Fitting a minibinder to a SiaC family protein

A tryptophan sits on one helix of the target, a SiaC family regulatory phosphoprotein domain-containing protein from Bacteroidota. Around it lies a largely hydrophobic patch with charged edges, where a 78-residue minibinder is modelled. Every structure and outcome here is a computer prediction, and nothing is measured at the bench.

Target: MRHLQISGTQYSPNVDFDPEARVLSLSGISRPENTIEFYEPVLAWLEEFLDSEKQRPAGGKPVQLDINMDYINSISVKYIMGIILKCQQELKSHNGLSVNWYYVEGDEEGRAWGEDMEAIAGIDFNLIEKTA

Starting binder: REEEIKEKIREKMIEIFFSDDPEEKMKDLANFILSHADEDDELTDRYISLFFFLYFVLFGDDEELLEELIRYFSRFRR

Here is the predicted structure of the unmutated complex.
């Protein structure tokens, strides 16, 4: 399975989904001009990856999902939540999911979104404060 | 039991998130939360907060529905 790499811009996130390392990373800014068009290939890749992950032997390490955003617009929040929930729903009876949710120091809204998504997902996130 | 109600609420939220027709299910979720509400329960306040977070994610700027749901929950919390 190929490594999915999309370079970030001032409108769209950096995507670094490494199927060998089993580390999935989103970072930067998400306010794409066409949000569906941007996230559609990311979600398609993710579906293939999760199908492969469900066939792995039990007792392995969880998949690591890094959500390291500086800015997320309201439409993008739905897609990021969708990535988290899809991973958790499909991996919870397999090797599991570990989420690192980064929020900028002093950004109470960013932290609160992480706490809310954590509560709905039903797992504890690593909520990590970062400097701007 | 409280943990069972919490798990059911979470499962309903996930079902709603992936639903093709989430609006009716959001109303059903509101009724489910209120049917198990306790007047002094901080957990009830947390579930109402999560309900409106889910609403924001799915419906964004539907101000008329938002005000209707806020008024609905406010009557309970008096």
């Amino acid at each position: 399975m190929r490594h999915l790499q999309i370079s970030g811009t001032q409108y769209s996130p950096n995507v670094d989904f490494d199927p060998e390392a089993r580390v999935l990373s989103l970072s930067g800014i998400s306010r794409p001009e066409n949000t569906i068009e941007f996230y559609e290939p990311v979600l398609a890749w993710l579906e293939e990856f999760l199908d492969s992950e469900k066939q792995r032997p039990a007792g392995g390490k969880p998949v690591q999902l890094d959500i390291n955003m500086d800015y997320i617009n309201s439409i993008s929040v739905k897609y990021i939540m969708g990535i988290i929930l899809k991973c958790q729903q499909e991996l919870k009876s397999h090797n599991g999911l570990s989420v690192n949710w980064y929020y900028v120091e002093g950004d109470e809204e960013g932290r609160a979104w992480g706490e809310d998504m954590e509560a709905i997902a039903g797992i504890d996130f690593n909520l990590i404060e970062k400097t701007a | 039991r409280e943990e069972e109600i919490k798990e059911k609420i979470r499962e309903k939220m996930i079902e709603i998130f992936f639903s093709d027709d989430p609006e009716e299910k959001m109303k059903d979720l509101a009724n489910f939360i209120l049917s198990h509400a306790d007047e002094d329960d901080e957990l009830t306040d947390r579930y109402i907060s999560l309900f409106f977070f889910l609403y924001f994610v799915l419906f964004g700027d539907d101000e008329e529905l938002l005000e209707e749901l806020i008024r609905y929950f406010s009557r309970f919390r008096r």

The binder's first helix lays Phe17 against the target's Lys78, Met81, Gly82 and Leu85. Its third sets Phe53 among the target's Met81, Trp113, Asp116, Met117 and Ile120. Each mutant is built on, and compared with, the best design so far, the incumbent.

We begin with R1S/I14V. Predicted binding is enhanced, and this becomes the incumbent. Position 1 makes no lasting contact either way. Ile14 rests on the target's Gln89, whereas the smaller Val14 meets its Ile120, a nonpolar partner that may suit it better, though neither change is tested alone.

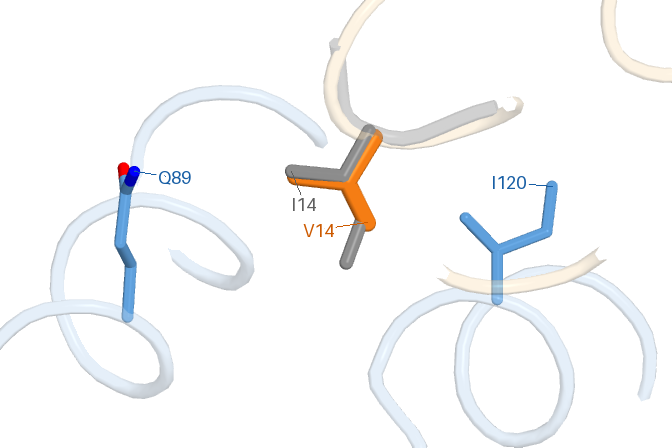
I14V beside Gln89 and Ile120, with the old side chain gray, the new one orange and target residues blue. Here and below, any dashes link polar atoms that lie close in one sampled model; the description keeps to bonds found in a majority of the models.

The F18W/F53Y mutant's predicted affinity sinks far below the incumbent's. No reliable placement emerges. Phe18 normally covers the target's Leu85 and Lys86, where tryptophan may be too bulky, while Tyr53 would bring a hydroxyl into mostly greasy surroundings.

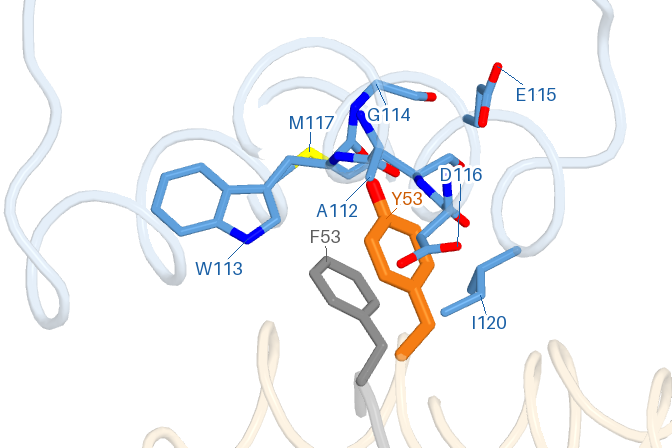
F53Y, overlaid on the earlier pose, near the target's Trp113, Met117 and Ile120.

When F17R/L50I is introduced, the modelled complex is much weaker. Its geometry is uncertain, but arginine would put a positive charge near the target's Lys78 and Lys86. Isoleucine also reshapes the side chain lying on the target's Asp116 and Ala119.

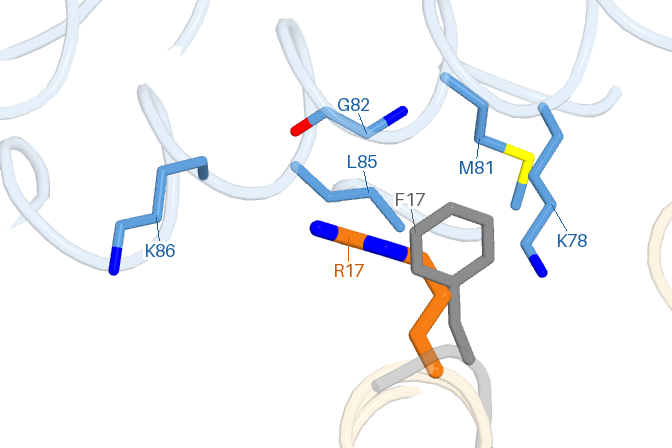
F17R, overlaid on the earlier pose, near the target's Lys78, Met81, Leu85 and Lys86.

Next is R46K/F59L/R71S/R75S. Predicted binding is essentially unaffected, so the incumbent stays. Arg46 forms a salt bridge with the target's Asp116 and a hydrogen bond to its Glu115 backbone; lysine keeps neither. The other changed positions make no persistent contact. The binder's Leu50 and Leu58 gain packing on the target's Ile120 and Lys78, respectively, which may compensate.

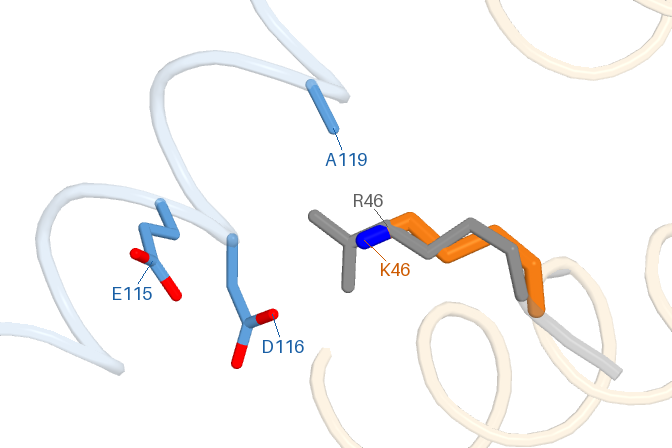
R46K beside the target's Glu115, Asp116 and Ala119.

The R10I/M13W/F17V/F18L mutant probably binds far less well than the incumbent. It finds no convincing pose. The incumbent's Arg10 hydrogen-bonds to the target's backbone at Ile120 and Ala121, which an isoleucine side chain cannot do. Met13, on the target's Ile120, grows bulkier, and two aromatic rings disappear.

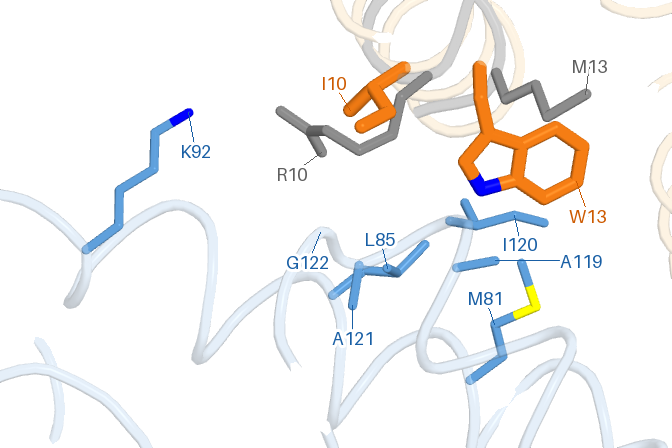
R10I and M13W, overlaid on the earlier pose, near the target's Ile120, Ala121 and Gly122.

With R10L/V14M/L50Q/F53M, the computed complex is much weaker. Its arrangement is unresolved. Leucine cannot supply Arg10's hydrogen bonds, Met14 needs more room by the target's Ile120, Gln50 makes a packing position polar, and Met53 swaps a rigid ring for a flexible chain. Any could contribute.

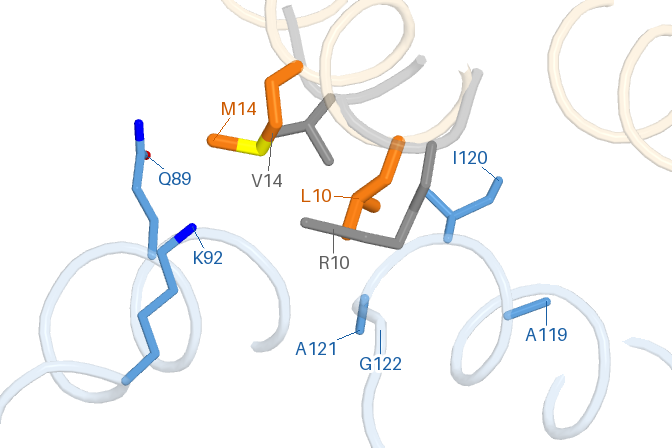
R10L and V14M, overlaid on the earlier pose, near the target's Gln89, Ile120 and Ala121.

Here F17Q/F53Y is examined. Predicted binding is greatly diminished, with no dependable pose. Both changes add polar groups where a phenylalanine meets the target's Met81, and covering such groups without hydrogen-bond partners is generally costly.

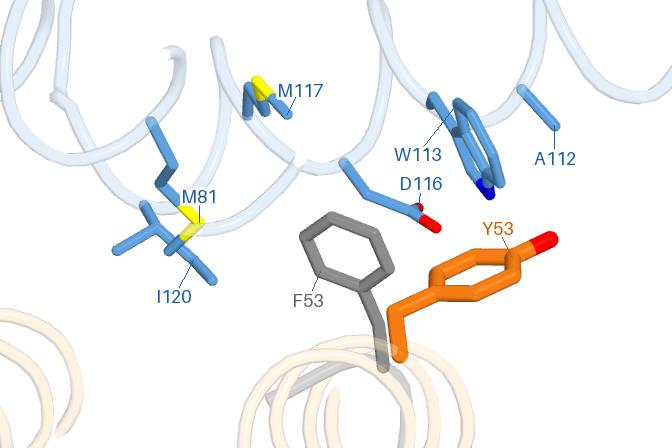
F53Y, overlaid on the earlier pose, among the target's Met81, Trp113 and Met117.

The R10Y/F53Y mutant's expected affinity falls far below the incumbent's. Its placement is doubtful. Tyrosine removes a positive charge near the target's Lys92, but may poorly replace Arg10's backbone hydrogen bonds. The hydroxyl at position 53 is again a suspect.

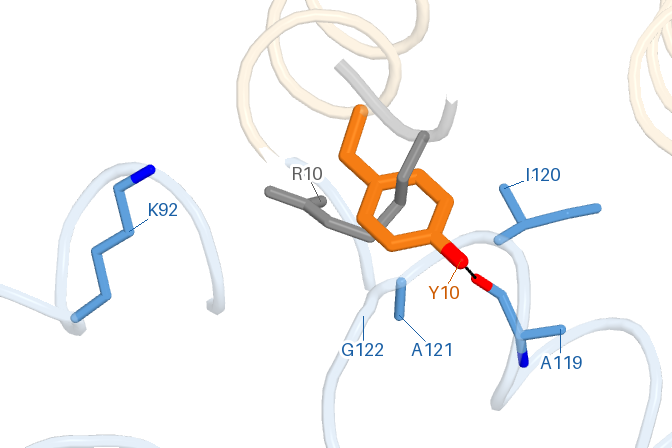
R10Y near the target's Lys92, Ile120 and Ala121.

When F17Y/F53H goes in, the predicted complex is far weaker. Both side chains remain aromatic, yet no clear pose survives. Tyrosine is longer and histidine smaller than phenylalanine, and both are more polar, so a ring alone seems insufficient on this nonpolar surface.

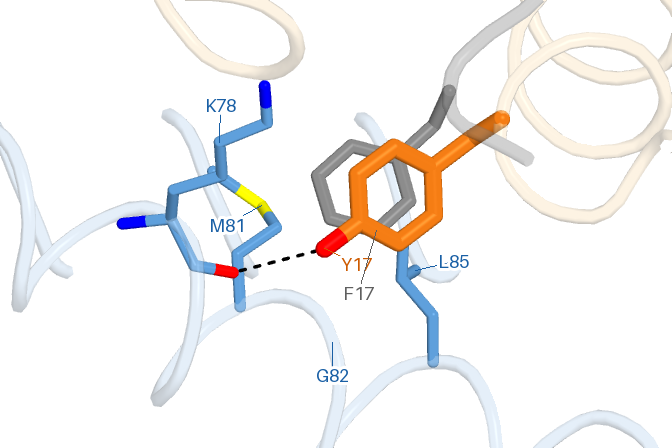
F17Y beside the target's Lys78, Met81, Gly82 and Leu85.

Now consider A37L/E42P/F56W/I70K. Modelled binding is enhanced, and the mutant takes over as incumbent. Phe56 lies against the target's Ser74 and Trp113; the broader Trp56 keeps both and also reaches its Val77. That extra coverage is a plausible cause, although the other changes, which make no regular target contact, could help through the fold.

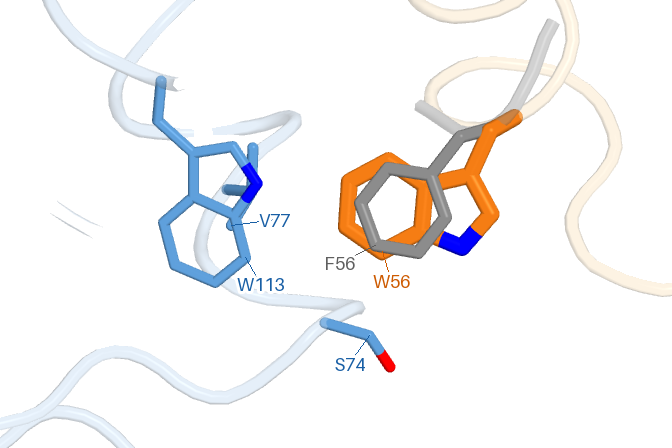
F56W against the target's Ser74, Val77 and Trp113.

The M13W/F17M/F18Y/L54G mutant's affinity probably lies far below the incumbent's. Trp13 still meets the target's Ile120, but Met17 gives up Lys78, Met81 and Gly82, touching Leu85 and Ile120. Tyr18 leaves the target's Lys86 for Gln88, Gln89 and a backbone hydrogen bond at Ala121, while Gly54 only grazes the surface. The binder's Arg10 leaves Ile120 and forms a salt bridge with the target's Asp124. These new polar links apparently cannot repay the lost packing.

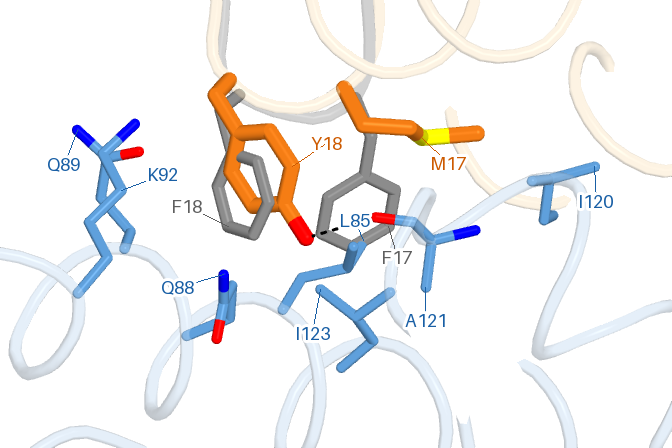
F18Y and F17M, with the old binder overlaid on the new pose, near the target's Leu85, Gln89 and Ile120.

With R10Q/F17M/F18H/L50K, the modelled complex is much weaker, and cannot be placed with confidence. Glutamine shortens Arg10's reach, and both phenylalanines on the target's Leu85 are replaced. Lys50 could in principle pair with the target's Asp116, but nothing shows that it does.

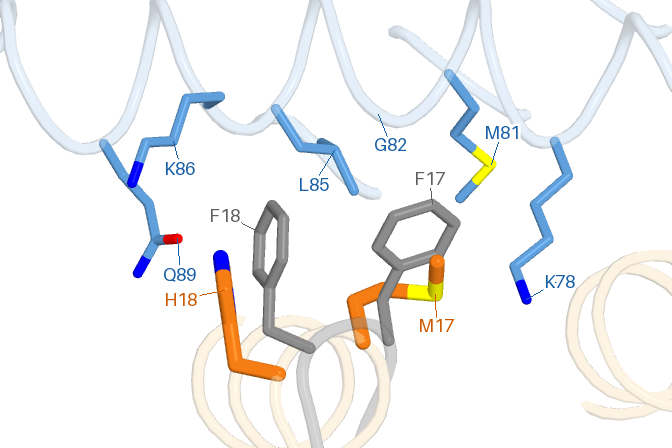
F17M and F18H, overlaid on the earlier pose, near the target's Met81, Leu85 and Lys86.

Here the changes are R10W/F17I/F53I/W56Y. Predicted binding drops steeply, and the binder shifts. Trp10 packs around the target's Ile120 without arginine's hydrogen bonds. Ile17 loses the target's Lys78, Ile53 retains only its Asp116 and Ile120, and Tyr56 makes no stable contact. Neither 53 nor 56 now covers the target's Trp113, suggesting that hydrophobicity needs the right shape.

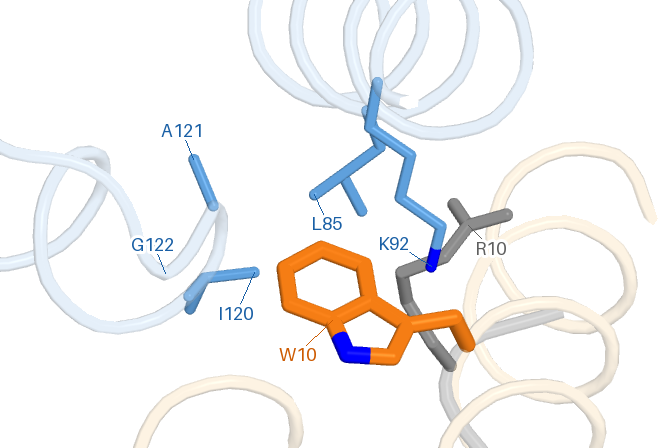
R10W, with the old binder overlaid on the new pose, near the target's Leu85, Ile120 and Gly122.

The F17K/F53D mutant's computed affinity sinks far below the incumbent's. In a shifted pose, Lys17 trades its predecessor's packing for a hydrogen bond to the target's Ile120 backbone, which the binder's Arg10 leaves. Asp53 still touches the target's Trp113 but sits close to its Asp116, where like charges probably repel.

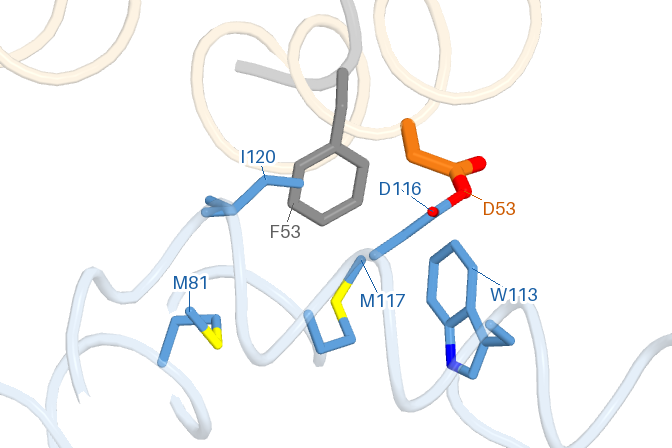
F53D among the target's Met81, Trp113, Asp116 and Ile120.

When V14I/F53Y/L54G/V57L is introduced, the predicted complex is far weaker, with no trustworthy pose. Ile14 restores the starting residue, and Tyr53 brings back the hydroxyl. Leu57 may crowd the target's Lys78 and Met81, where valine fits. Leu54 only brushes that methionine, but glycine could loosen the binder's helix.

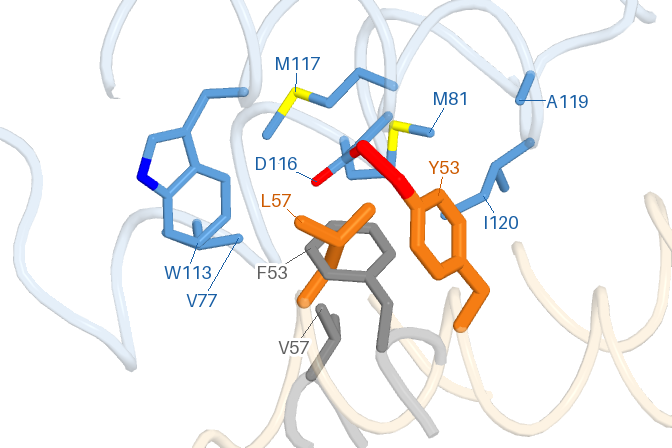
F53Y and V57L near the target's Val77, Met81 and Trp113.

Next comes V14D/F17M/R46A/L58E. Expected binding is greatly diminished, and the pose is uncertain. Asp14 puts charge where the incumbent's valine touches the target's Gln89 and Ile120, Met17 lacks the ring, and Ala46 cannot form the salt bridge. Any attraction between Glu58 and the target's Lys78 appears insufficient.

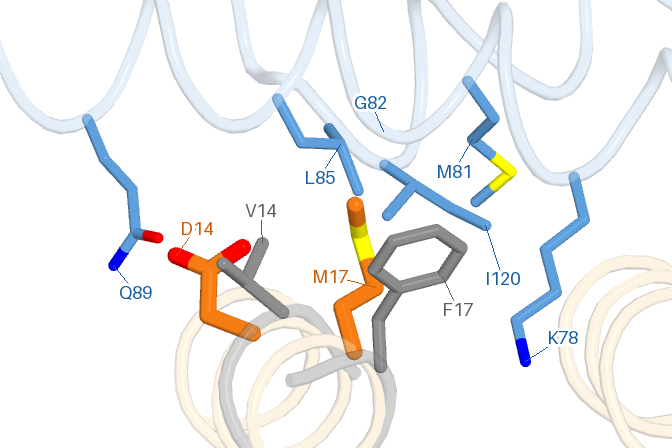
F17M and V14D, overlaid on the earlier pose, near the target's Met81, Gln89 and Ile120.

The I33M/R77M mutant's affinity probably stays about level with the incumbent's, which keeps its place. These positions, on the binder's second and fourth helices, have no sustained target contact before or after, consistent with the lack of effect.

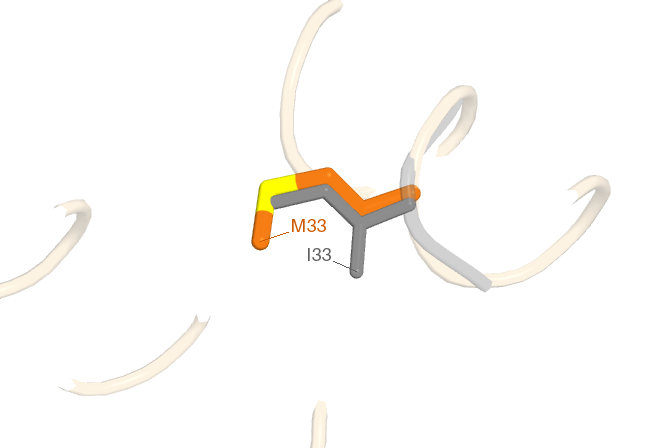
I33M, with no target residue close enough to draw.

With F17L/R46F, the modelled complex is much weaker and has no settled pose. Leucine is hydrophobic but lacks the flat face Phe17 presents over the target's Gly82. Phe46 cannot pair with the target's Asp116. Since that salt bridge is lost at little apparent cost in the R46K mutant, position 17 is the likelier cause, though a ring at 46 could do its own harm.

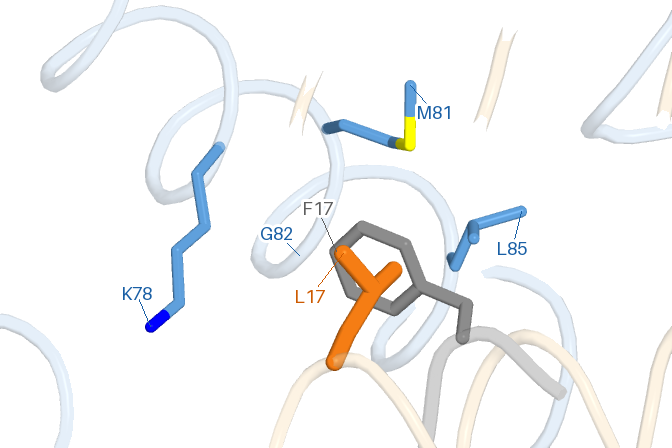
F17L beside the target's Lys78, Met81, Gly82 and Leu85.

The best design overall carries R1S/I14V and A37L/E42P/F56W/I70K. Its interface is modelled with confidence, and its predicted binding is far better than the starting binder's.

Final binder: SEEEIKEKIREKMVEIFFSDDPEEKMKDLANFILSHLDEDDPLTDRYISLFFFLYWVLFGDDEELLEELKRYFSRFRR

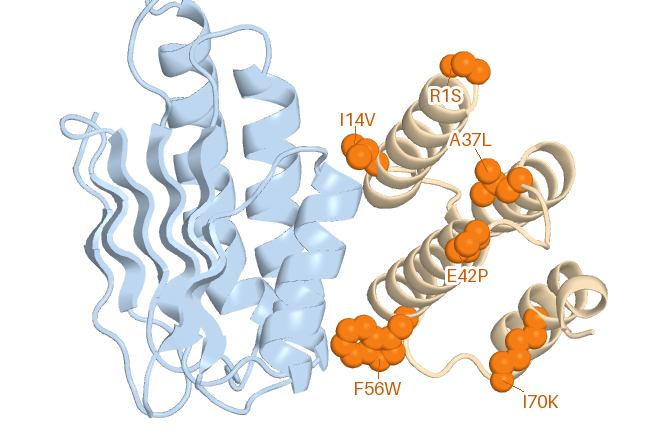
The final complex, with the target pale blue, the binder pale orange and side chains that differ from the start as orange spheres.

The predictions favor phenylalanine at binder position 17, over the target's Met81, Gly82 and Leu85, and at 53, between its Trp113 and Ile120. Every mutant replacing either fares far worse, though always with other changes present. They also favor Arg10, hydrogen-bonding to the target's backbone at Ile120 and Ala121. Small, nonpolar Val14 and broad Trp56 each arrive with an improvement, while the binder's Met13, Phe18, Leu50 and Val57 complete the hydrophobic face. Its Arg46 pairs with the target's Asp116 but looks more negotiable.

What the predictions suggest avoiding is charge, added polarity or a smaller side chain at 17 and 53, and the loss of arginine at 10. This target appears to want its hydrophobic patch closely covered, with polar contacts kept to the rim.